# Side-chain substitutions in a minibinder against a DOMON-like domain

The site on this DOMON-like domain-containing protein from Akkermansiaceae mixes aromatic rings with acidic and basic side chains. A binder has to cover the nonpolar surface without leaving nearby charges buried and unpaired. Every structure and outcome here is computed, and none is confirmed by experiment.

Target sequence: MTSIIQDPSRTSPQLIEKDWYGAPVAPPLAYSFALSRDELIFKASRQAPARIHPDAQPGRFQPELWRYDTAEFFIAAAEGGRYLEFNLCPNGAWWACAFDAARQAAAEPPPSGVSAAGQCSAEGWSCEAHLPLSELKRLGIDPCRCRLVATAILNTPEQIFLTTADSSDGEPDFHRPDTWPTAAVGA

Starting binder: MYRRKFSQEELRKFVEHAASLEDDELREHFSELLENLDDMTAEEIEAEVEAFFARHPELSFYWRAFQF

Structure prediction before any mutation:
């Protein structure tokens, strides 16, 4: 169950401790989702060094983050095919794309007004992103009635894939909206 | 996400989606490709798709989002 907490000061991170195939991930990926009055807030961290996209600049939009360590989420309208993919580099670079159906990019541009930041060291990393709710609404997504999954791509040095989806059959493919649980929104 | 081989059925979904978009270059090219798709192998379809985006790199995010 993917949880969204309506008070950012009260969030506790959840952990992803196994990869796509069920193999242990140590240290785990930590993540959280929160709602403020006007933003969805995604945070991720891990107590290990990160492999960072060489062109990634904190706070900047950066394509192809998936080639390196990235924390991600997918948020879908409760019904229909519309969803947003959001990728967050441990240093705070980010990328997003709206979709009309699995892997079918929508014409609507990614969210405006995203702020993102991160800090990386040899001991670990933490990052966060703030997405305006008005932009999610423009894209047809209501976080109070959505399906939501956290994912990650880590390089250890082999690339591994982490997901909170209800199932992870076959080869890794995060774009499986039918496996994404309804978000639990709480106080 | 890693790139994998795509079946003809998967590529058909991409071509159908591209033909449905409002961009004139995408719509014209991919509507024509869709009409011929049953006579093409997956390799031929992928080659045609890649040739189009080589000529139109400003639109390539649609193909990259499908692949990755």
């Amino acid at each position: 169950m993917t949880s969204i907490i309506q008070d950012p000061s009260r969030t506790s991170p959840q952990l992803i401790e196994k990869d796509w195939y069920g193999a242990p991930v140590a240290p785990p990926l930590a993540y959280s989702f929160a709602l403020s009055r006007d933003e969805l807030i995604f945070k991720a961290s891990r107590q290990a060094p990160a492999r960072i996209h060489p062109d990634a600049q904190p706070g900047r939009f950066q394509p192809e983050l998936w080639r390196y360590d990235t924390a991600e989420f997918f948020i879908a309208a409760a019904e229909g095919g519309r969803y947003l993919e959001f990728n967050l580099c441990p240093n705070g670079a980010w990328w997003a794309c709206a979709f009309d159906a699995a892997r079918q990019a929508a014409a609507e541009p990614p969210p405006s007004g995203v702020s993102a930041a991160g800090q990386c060291s040899a001991e670990g990393w933490s990052c966060e992103a703030h997405l305006p709710l008005s932009e999610l609404k423009r894209l047809g997504i209501d976080p109070c009635r959505c399906r939501l999954v956290a994912t990650a791509i880590l390089n250890t040095p082999e690339q591994i894939f982490l997901t909170t989806a209800d199932s992870s059959d076959g080869e890794p493919d995060f774009h499986r909206p039918d496996t994404w649980p309804t978000a639990a929104v709480g106080a | 996400m890693y790139r994998r081989k795509f079946s003809q059925e998967e590529l058909r979904k991409f071509v159908e989606h591209a033909a449905s978009l409002e961009d004139d270059e995408l719509r014209e090219h991919f509507s024509e490709l869709l009409e011929n798709l049953d006579d093409m192998t997956a390799e031929e379809i992928e080659a045609e798709v890649e040739a189009f985006f080589a000529r139109h790199p400003e639109l390539s995010f649609y193909w990259r989002a499908f692949q990755f």

The 68-residue binder initially engages the target through helix 1, helix 4 and both terminal loops. Each step is compared with the parent sequence, meaning the best design up to that point.

## Helix 4 and the N-terminal region

Step 1 combines K13E and F66E, and the predicted verdict is reduced binding. In the parent, binder K13 in helix 1 grazes target Q104, while F66 in helix 4 lies against target R103 and hydrogen bonds to it through the backbone. The variant has no reliable pose. Losing an aromatic ring beside the arginine is a plausible cost, but the two substitutions cannot be separated.

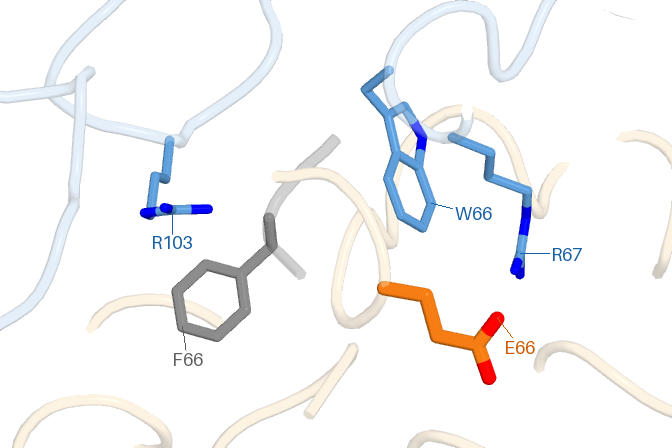
F66E, overlaid on the parent's pose near target W66, R67 and R103, with the old side chain gray, the new one orange and target residues blue. The close-ups each come from a single predicted structure, whose polar contacts are dashed; the discussion ignores those that don't recur across predictions.

Step 2 makes Q67L in helix 4, and predicted affinity improves over the parent. The glutamine only brushes target R103, whereas the leucine forms a backbone hydrogen bond to it. Binder R64 gains a salt bridge with target E64, and binder R4 loses one with target D173. Since the new bond uses the main chain, leucine probably helps by positioning the end of the helix. Q67L is carried forward.

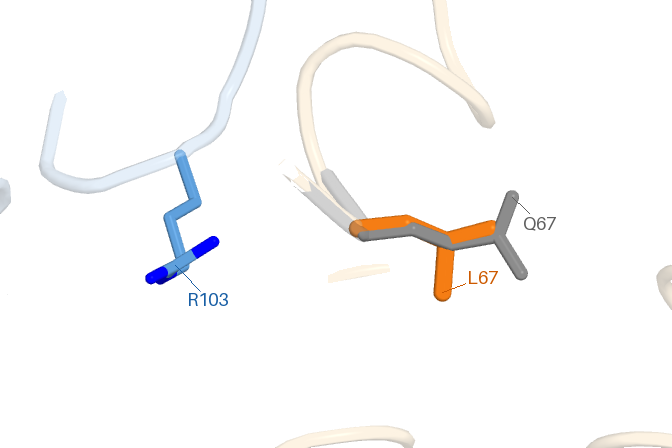
Q67L beside target R103.

Step 3 places F6Y in the binder's N-terminal loop, and modelled binding goes down. Phenylalanine rests on target R103, but tyrosine hardly reaches it. The bridge from binder R4 to D173 returns, among other new contacts, while both bonds gained in step 2 disappear. The added hydroxyl may shift how the binder sits.

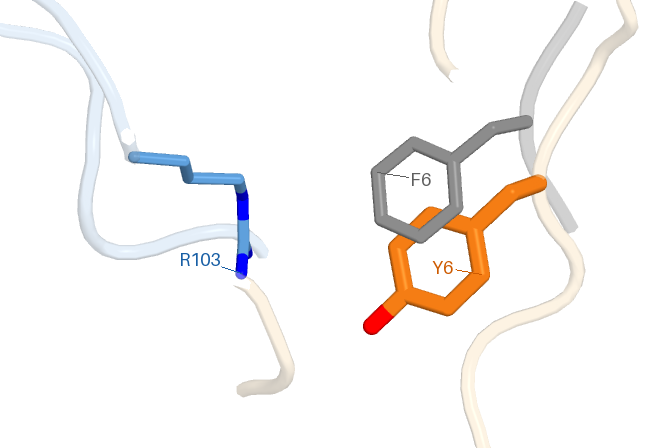
F6Y beside target R103.

For M1V in step 4, the predicted call is flat binding. The binder's first residue moves from target R67 to target W66, and binder R4 again pairs with D173. The chain end appears to accommodate either nonpolar side chain, and the parent is kept.

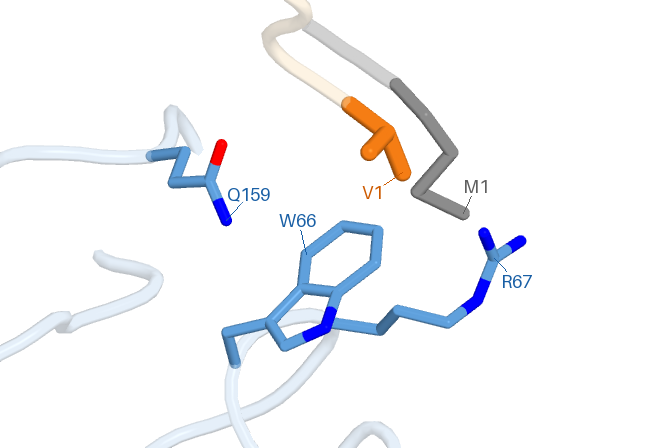
M1V with target W66, R67 and Q159.

Step 5 tests L67F, and the verdict is sharply reduced predicted binding. The parent's leucine makes the backbone bond to target R103, but with phenylalanine no dependable pose emerges. Both are hydrophobic, so the larger, rigid ring may be a poor fit, although no contacts are available to confirm this.

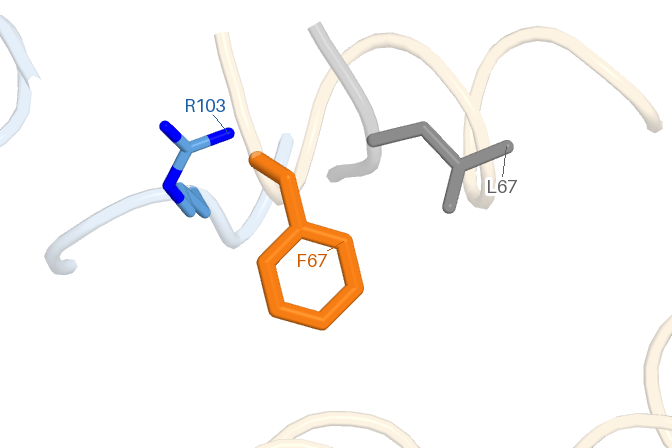
L67F, overlaid on the parent's pose beside target R103.

In step 6, F6E and H17Y together diminish expected affinity. Binder F6 contacts target R103 in the parent. Binder H17, in helix 1, lies against target D100 and Q104 and hydrogen bonds to Q104 and the A105 backbone. Tyrosine is unlikely to reproduce that geometry, but the variant's pose is uncertain and either substitution could be responsible.

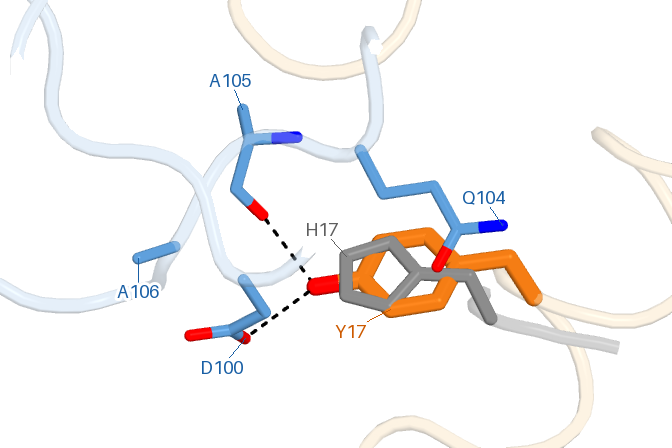
H17Y with target D100, Q104, A105 and A106.

## The C-terminus and the strand surface

Step 7 puts F68S at the binder's C-terminus, and predicted binding rises by a large margin. Phenylalanine lies against target W66. Serine instead contacts target W95, hydrogen bonds to E85 and H175, and makes backbone bonds to R103 and H175. Binder A65 also reaches W95 and the bridge from R4 to D173 returns, while L67 gives up its bond to R103 and H17 leaves D100.

A small polar residue appears to enter a recess that the ring cannot use, where the target offers hydrogen-bond partners for both side chain and backbone. F68S joins the parent sequence.

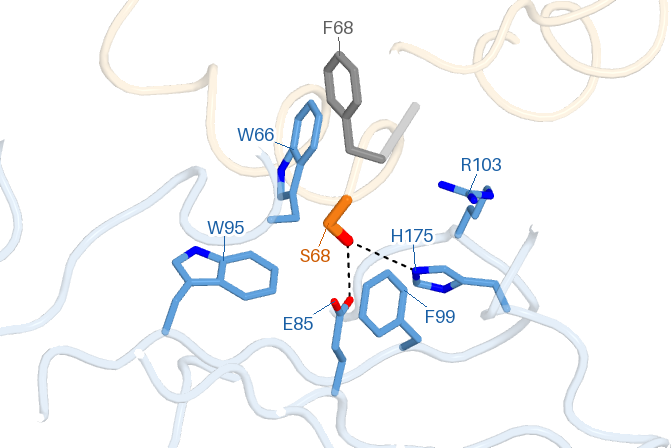
F68S with target W66, E85, W95, F99, R103 and H175.

The call for A65E in step 8 is a steep drop in computed binding. This helix 4 alanine sits against target strand residues W95, C97 and F99. Glutamate keeps W95 and F99 and trades C97 for A105, while binder S68 loses its bond to E85 and its contact with W95. A long, charged side chain on this nonpolar patch probably displaces the C-terminus.

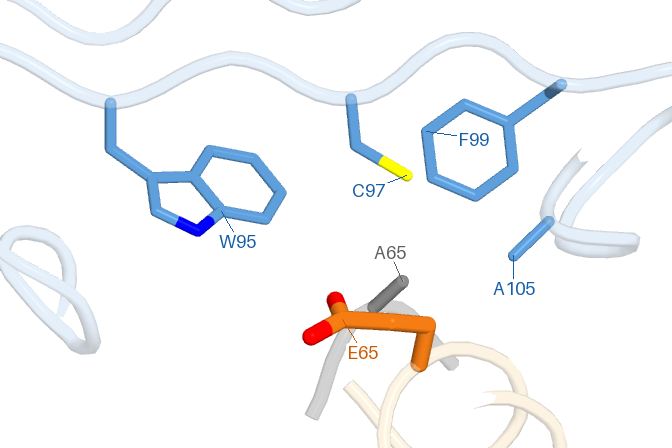
A65E with target W95, C97, F99 and A105.

For A65Q in step 9, the predicted verdict is greatly reduced binding. Glutamine touches target C97, F99 and A105 but leaves W95, and binder S68 loses its bonds to E85 and R103. Because this side chain is neutral, charge alone cannot explain the previous result. Bulk is the likelier shared cause.

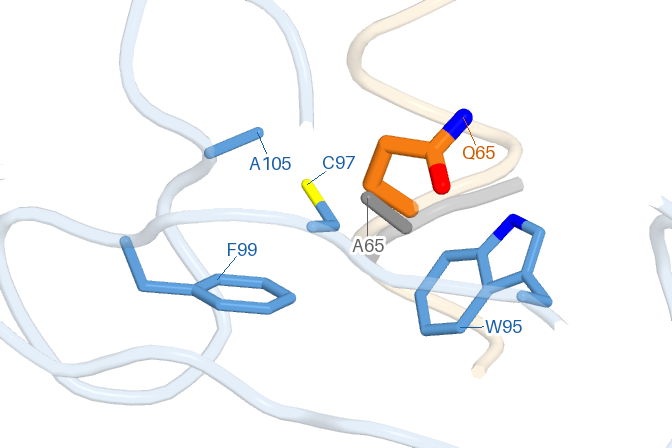
A65Q with target W95, C97, F99 and A105.

Step 10 tests A65P, and modelled affinity falls far below the parent's. Proline keeps the alanine's contacts and adds target A105, which binder Y62 loses. The contacts do not explain so large a drop. Proline is bulkier than alanine and lacks the backbone NH that a helix uses, so crowding or distortion may be involved.

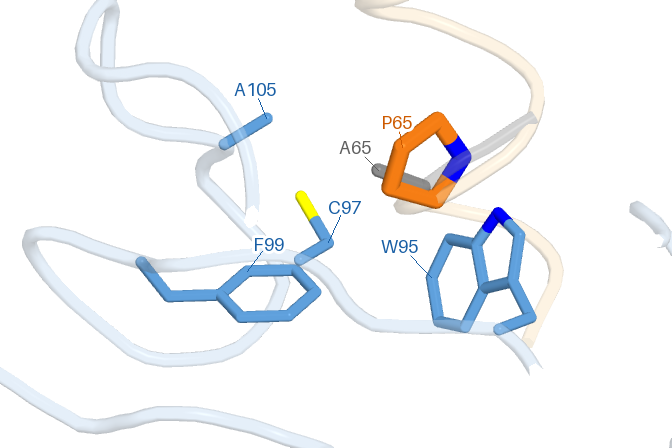
A65P with target W95, C97, F99 and A105.

With S68K on the binder in step 11, expected binding is down. Lysine forms salt bridges with target E72 and E85, contacts W66 and keeps the backbone bond to R103. It gives up serine's bonds to H175 and its contact with W95. Charge pairing apparently does not repay the loss of a compact hydrogen-bond network, so serine stays.

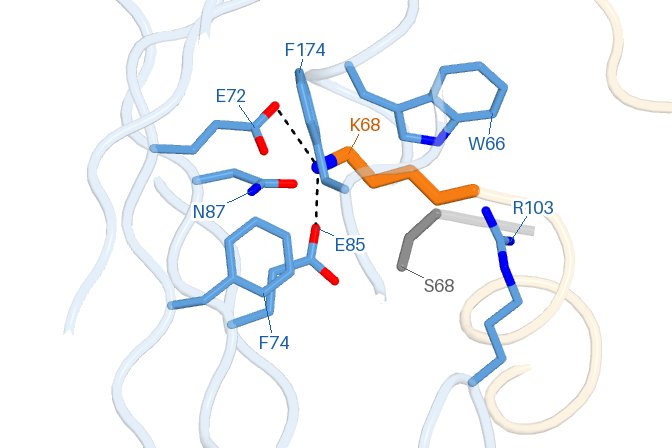
S68K with target W66, E72, F74, E85, N87, R103 and F174.

Step 12 pairs R64L with A65G, and the predicted call is that binding is up. Binder R64 by now only skims target P63 and E64, whereas leucine settles against both. Glycine replaces alanine's packing with light contact across target W95, C97, F99, R103, A105 and H175. Binder Y62 gains target A107, and R4 loses its bridge to D173.

Leucine may supply nonpolar packing while glycine lets the helix lie closer, but neither is tested alone. Both are carried forward.

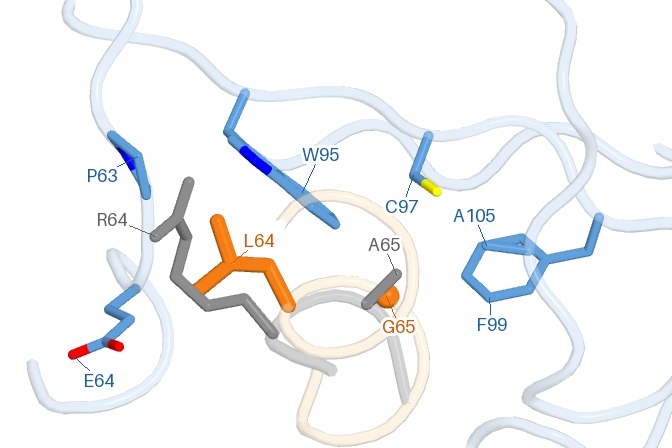
R64L and A65G with target P63, E64, W95, C97, F99 and A105.

## The binder's outer surface and the rim of the site

The verdict on E9K in step 13 is essentially unchanged predicted binding. Neither residue at this helix 1 position holds a persistent contact with the target, which probably explains why reversing the charge matters little. The parent is kept.

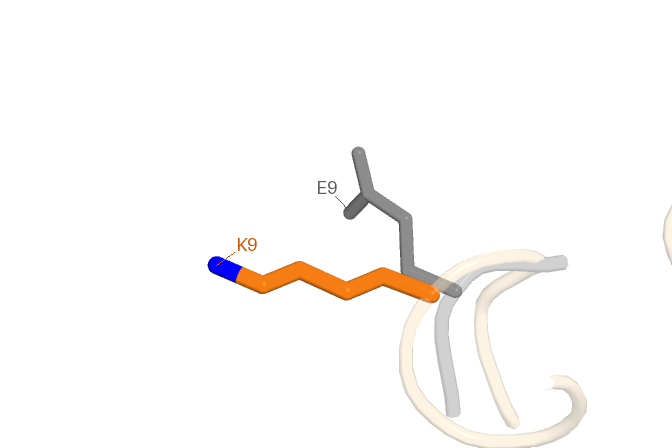
E9K, with no target residue close enough to draw.

Step 14 combines A18V and Y62F, and computed affinity stays near the parent's. Binder position 18 in helix 1 has no lasting target contact with either side chain. In helix 4, phenylalanine covers target A105 and A107 as tyrosine does, and binder R4 regains its bridge to D173. Neither substitution is adopted.

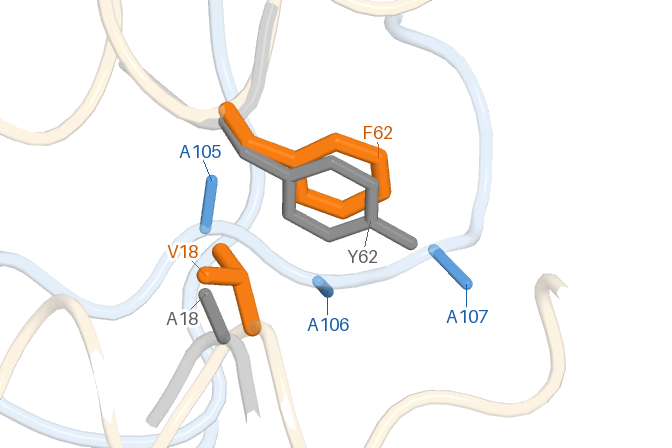
A18V and Y62F, with target A105, A106 and A107.

With F6E and G65S on the binder in step 15, predicted binding falls steeply. Glutamate loses the phenylalanine's contact with target R103, and serine presses on target W95, C97 and F99, which glycine only grazes. Binder F61 comes against W95 and C97, Y62 leaves A107, and S68 loses a hydrogen bond to H175. This fits a shortage of room at position 65, although F6E may contribute.

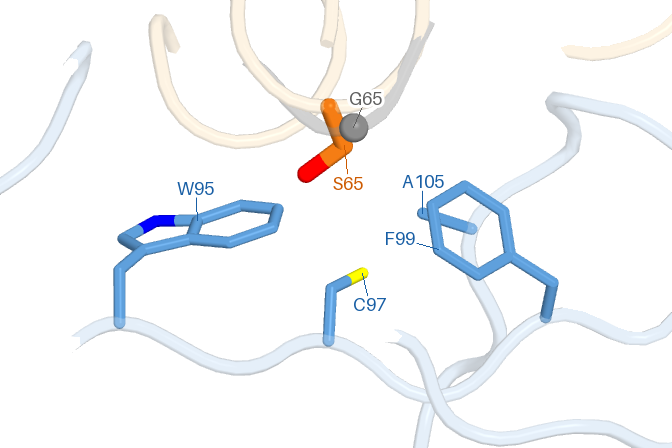
G65S with target W95, C97, F99 and A105.

Step 16 isolates Y62F, and the modelled call is flat binding. The ring still covers target A105 and A107, suggesting that the hydroxyl is dispensable against these small nonpolar residues. Added contacts from binder Y2, R4 and F61 bring no clear benefit, and tyrosine stays.

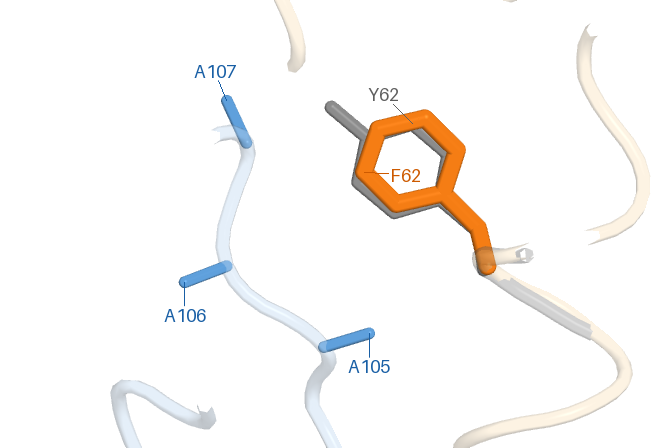
Y62F with target A105, A106 and A107.

For A42P in step 17, the verdict is about the same expected binding. This helix 3 position makes no sustained target contact before or after. Binder Y2 reaches target Q159 and R4 pairs with D173, but the parent is kept.

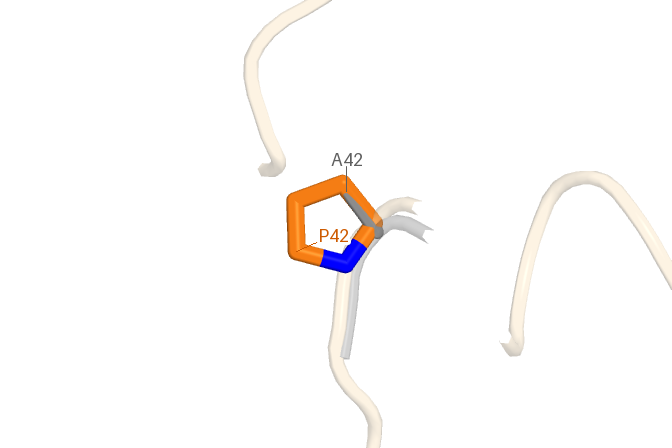
A42P, with no target residue close enough to draw.

Step 18 combines M1G and F6P, and predicted affinity is roughly retained. Methionine's packing on target R67 and Y68 gives way to faint glycine contacts with W66, R103 and F161. Proline loses the phenylalanine's contact with R103, binder R4 moves away from that like charge, and binder F66 and Y62 lose packing on R103 and A107, respectively. Relief of repulsion may offset these losses, and the ring at position 6 appears dispensable in this combination. The parent is kept.

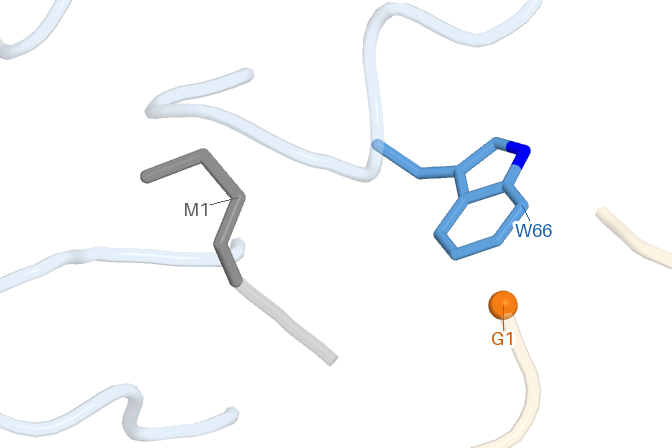
M1G near target W66, with the parent binder overlaid on the new pose.

## The interface as a whole

The best design is that of step 12, which carries R64L, A65G, Q67L and F68S. It has a confidently modelled interface and is predicted to bind far better than the starting binder.

Final binder: MYRRKFSQEELRKFVEHAASLEDDELREHFSELLENLDDMTAEEIEAEVEAFFARHPELSFYWLGFLS

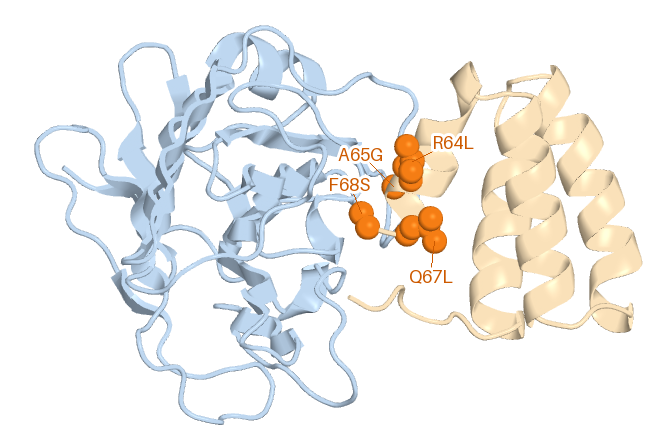
The final complex, with the target pale blue, the binder pale orange and side chains that differ from the start as orange spheres.

The predictions favor an interface carried by the end of helix 4 and the C-terminus. Binder position 68 needs a small polar residue, with serine bonding to target E85 and H175 and its backbone to R103 and H175. Phenylalanine and lysine both fare worse there. Position 65, facing target W95, C97 and F99, needs minimal bulk. Glycine, together with leucine at 64 against target P63 and E64, is the best combination tested, while glutamate, glutamine and proline at 65 are costly and serine is suspect. Position 67 favors leucine over glutamine and strongly disfavors phenylalanine.

Around this core, either tyrosine or phenylalanine at binder position 62 can cover target A105 and A107. Binder F66 against target R103 and binder H17 against Q104 and A105 are sensible to keep, although neither is tested alone. Position 6 disfavors tyrosine, and both variants with glutamate there fare worse. The substitutions tried at positions 1, 9, 18 and 42 make little difference, and the salt bridge from binder R4 to target D173 comes and goes without tracking the outcome. Overall, the predictions favor a close fit and well-placed hydrogen bonds over added bulk or extra salt bridges.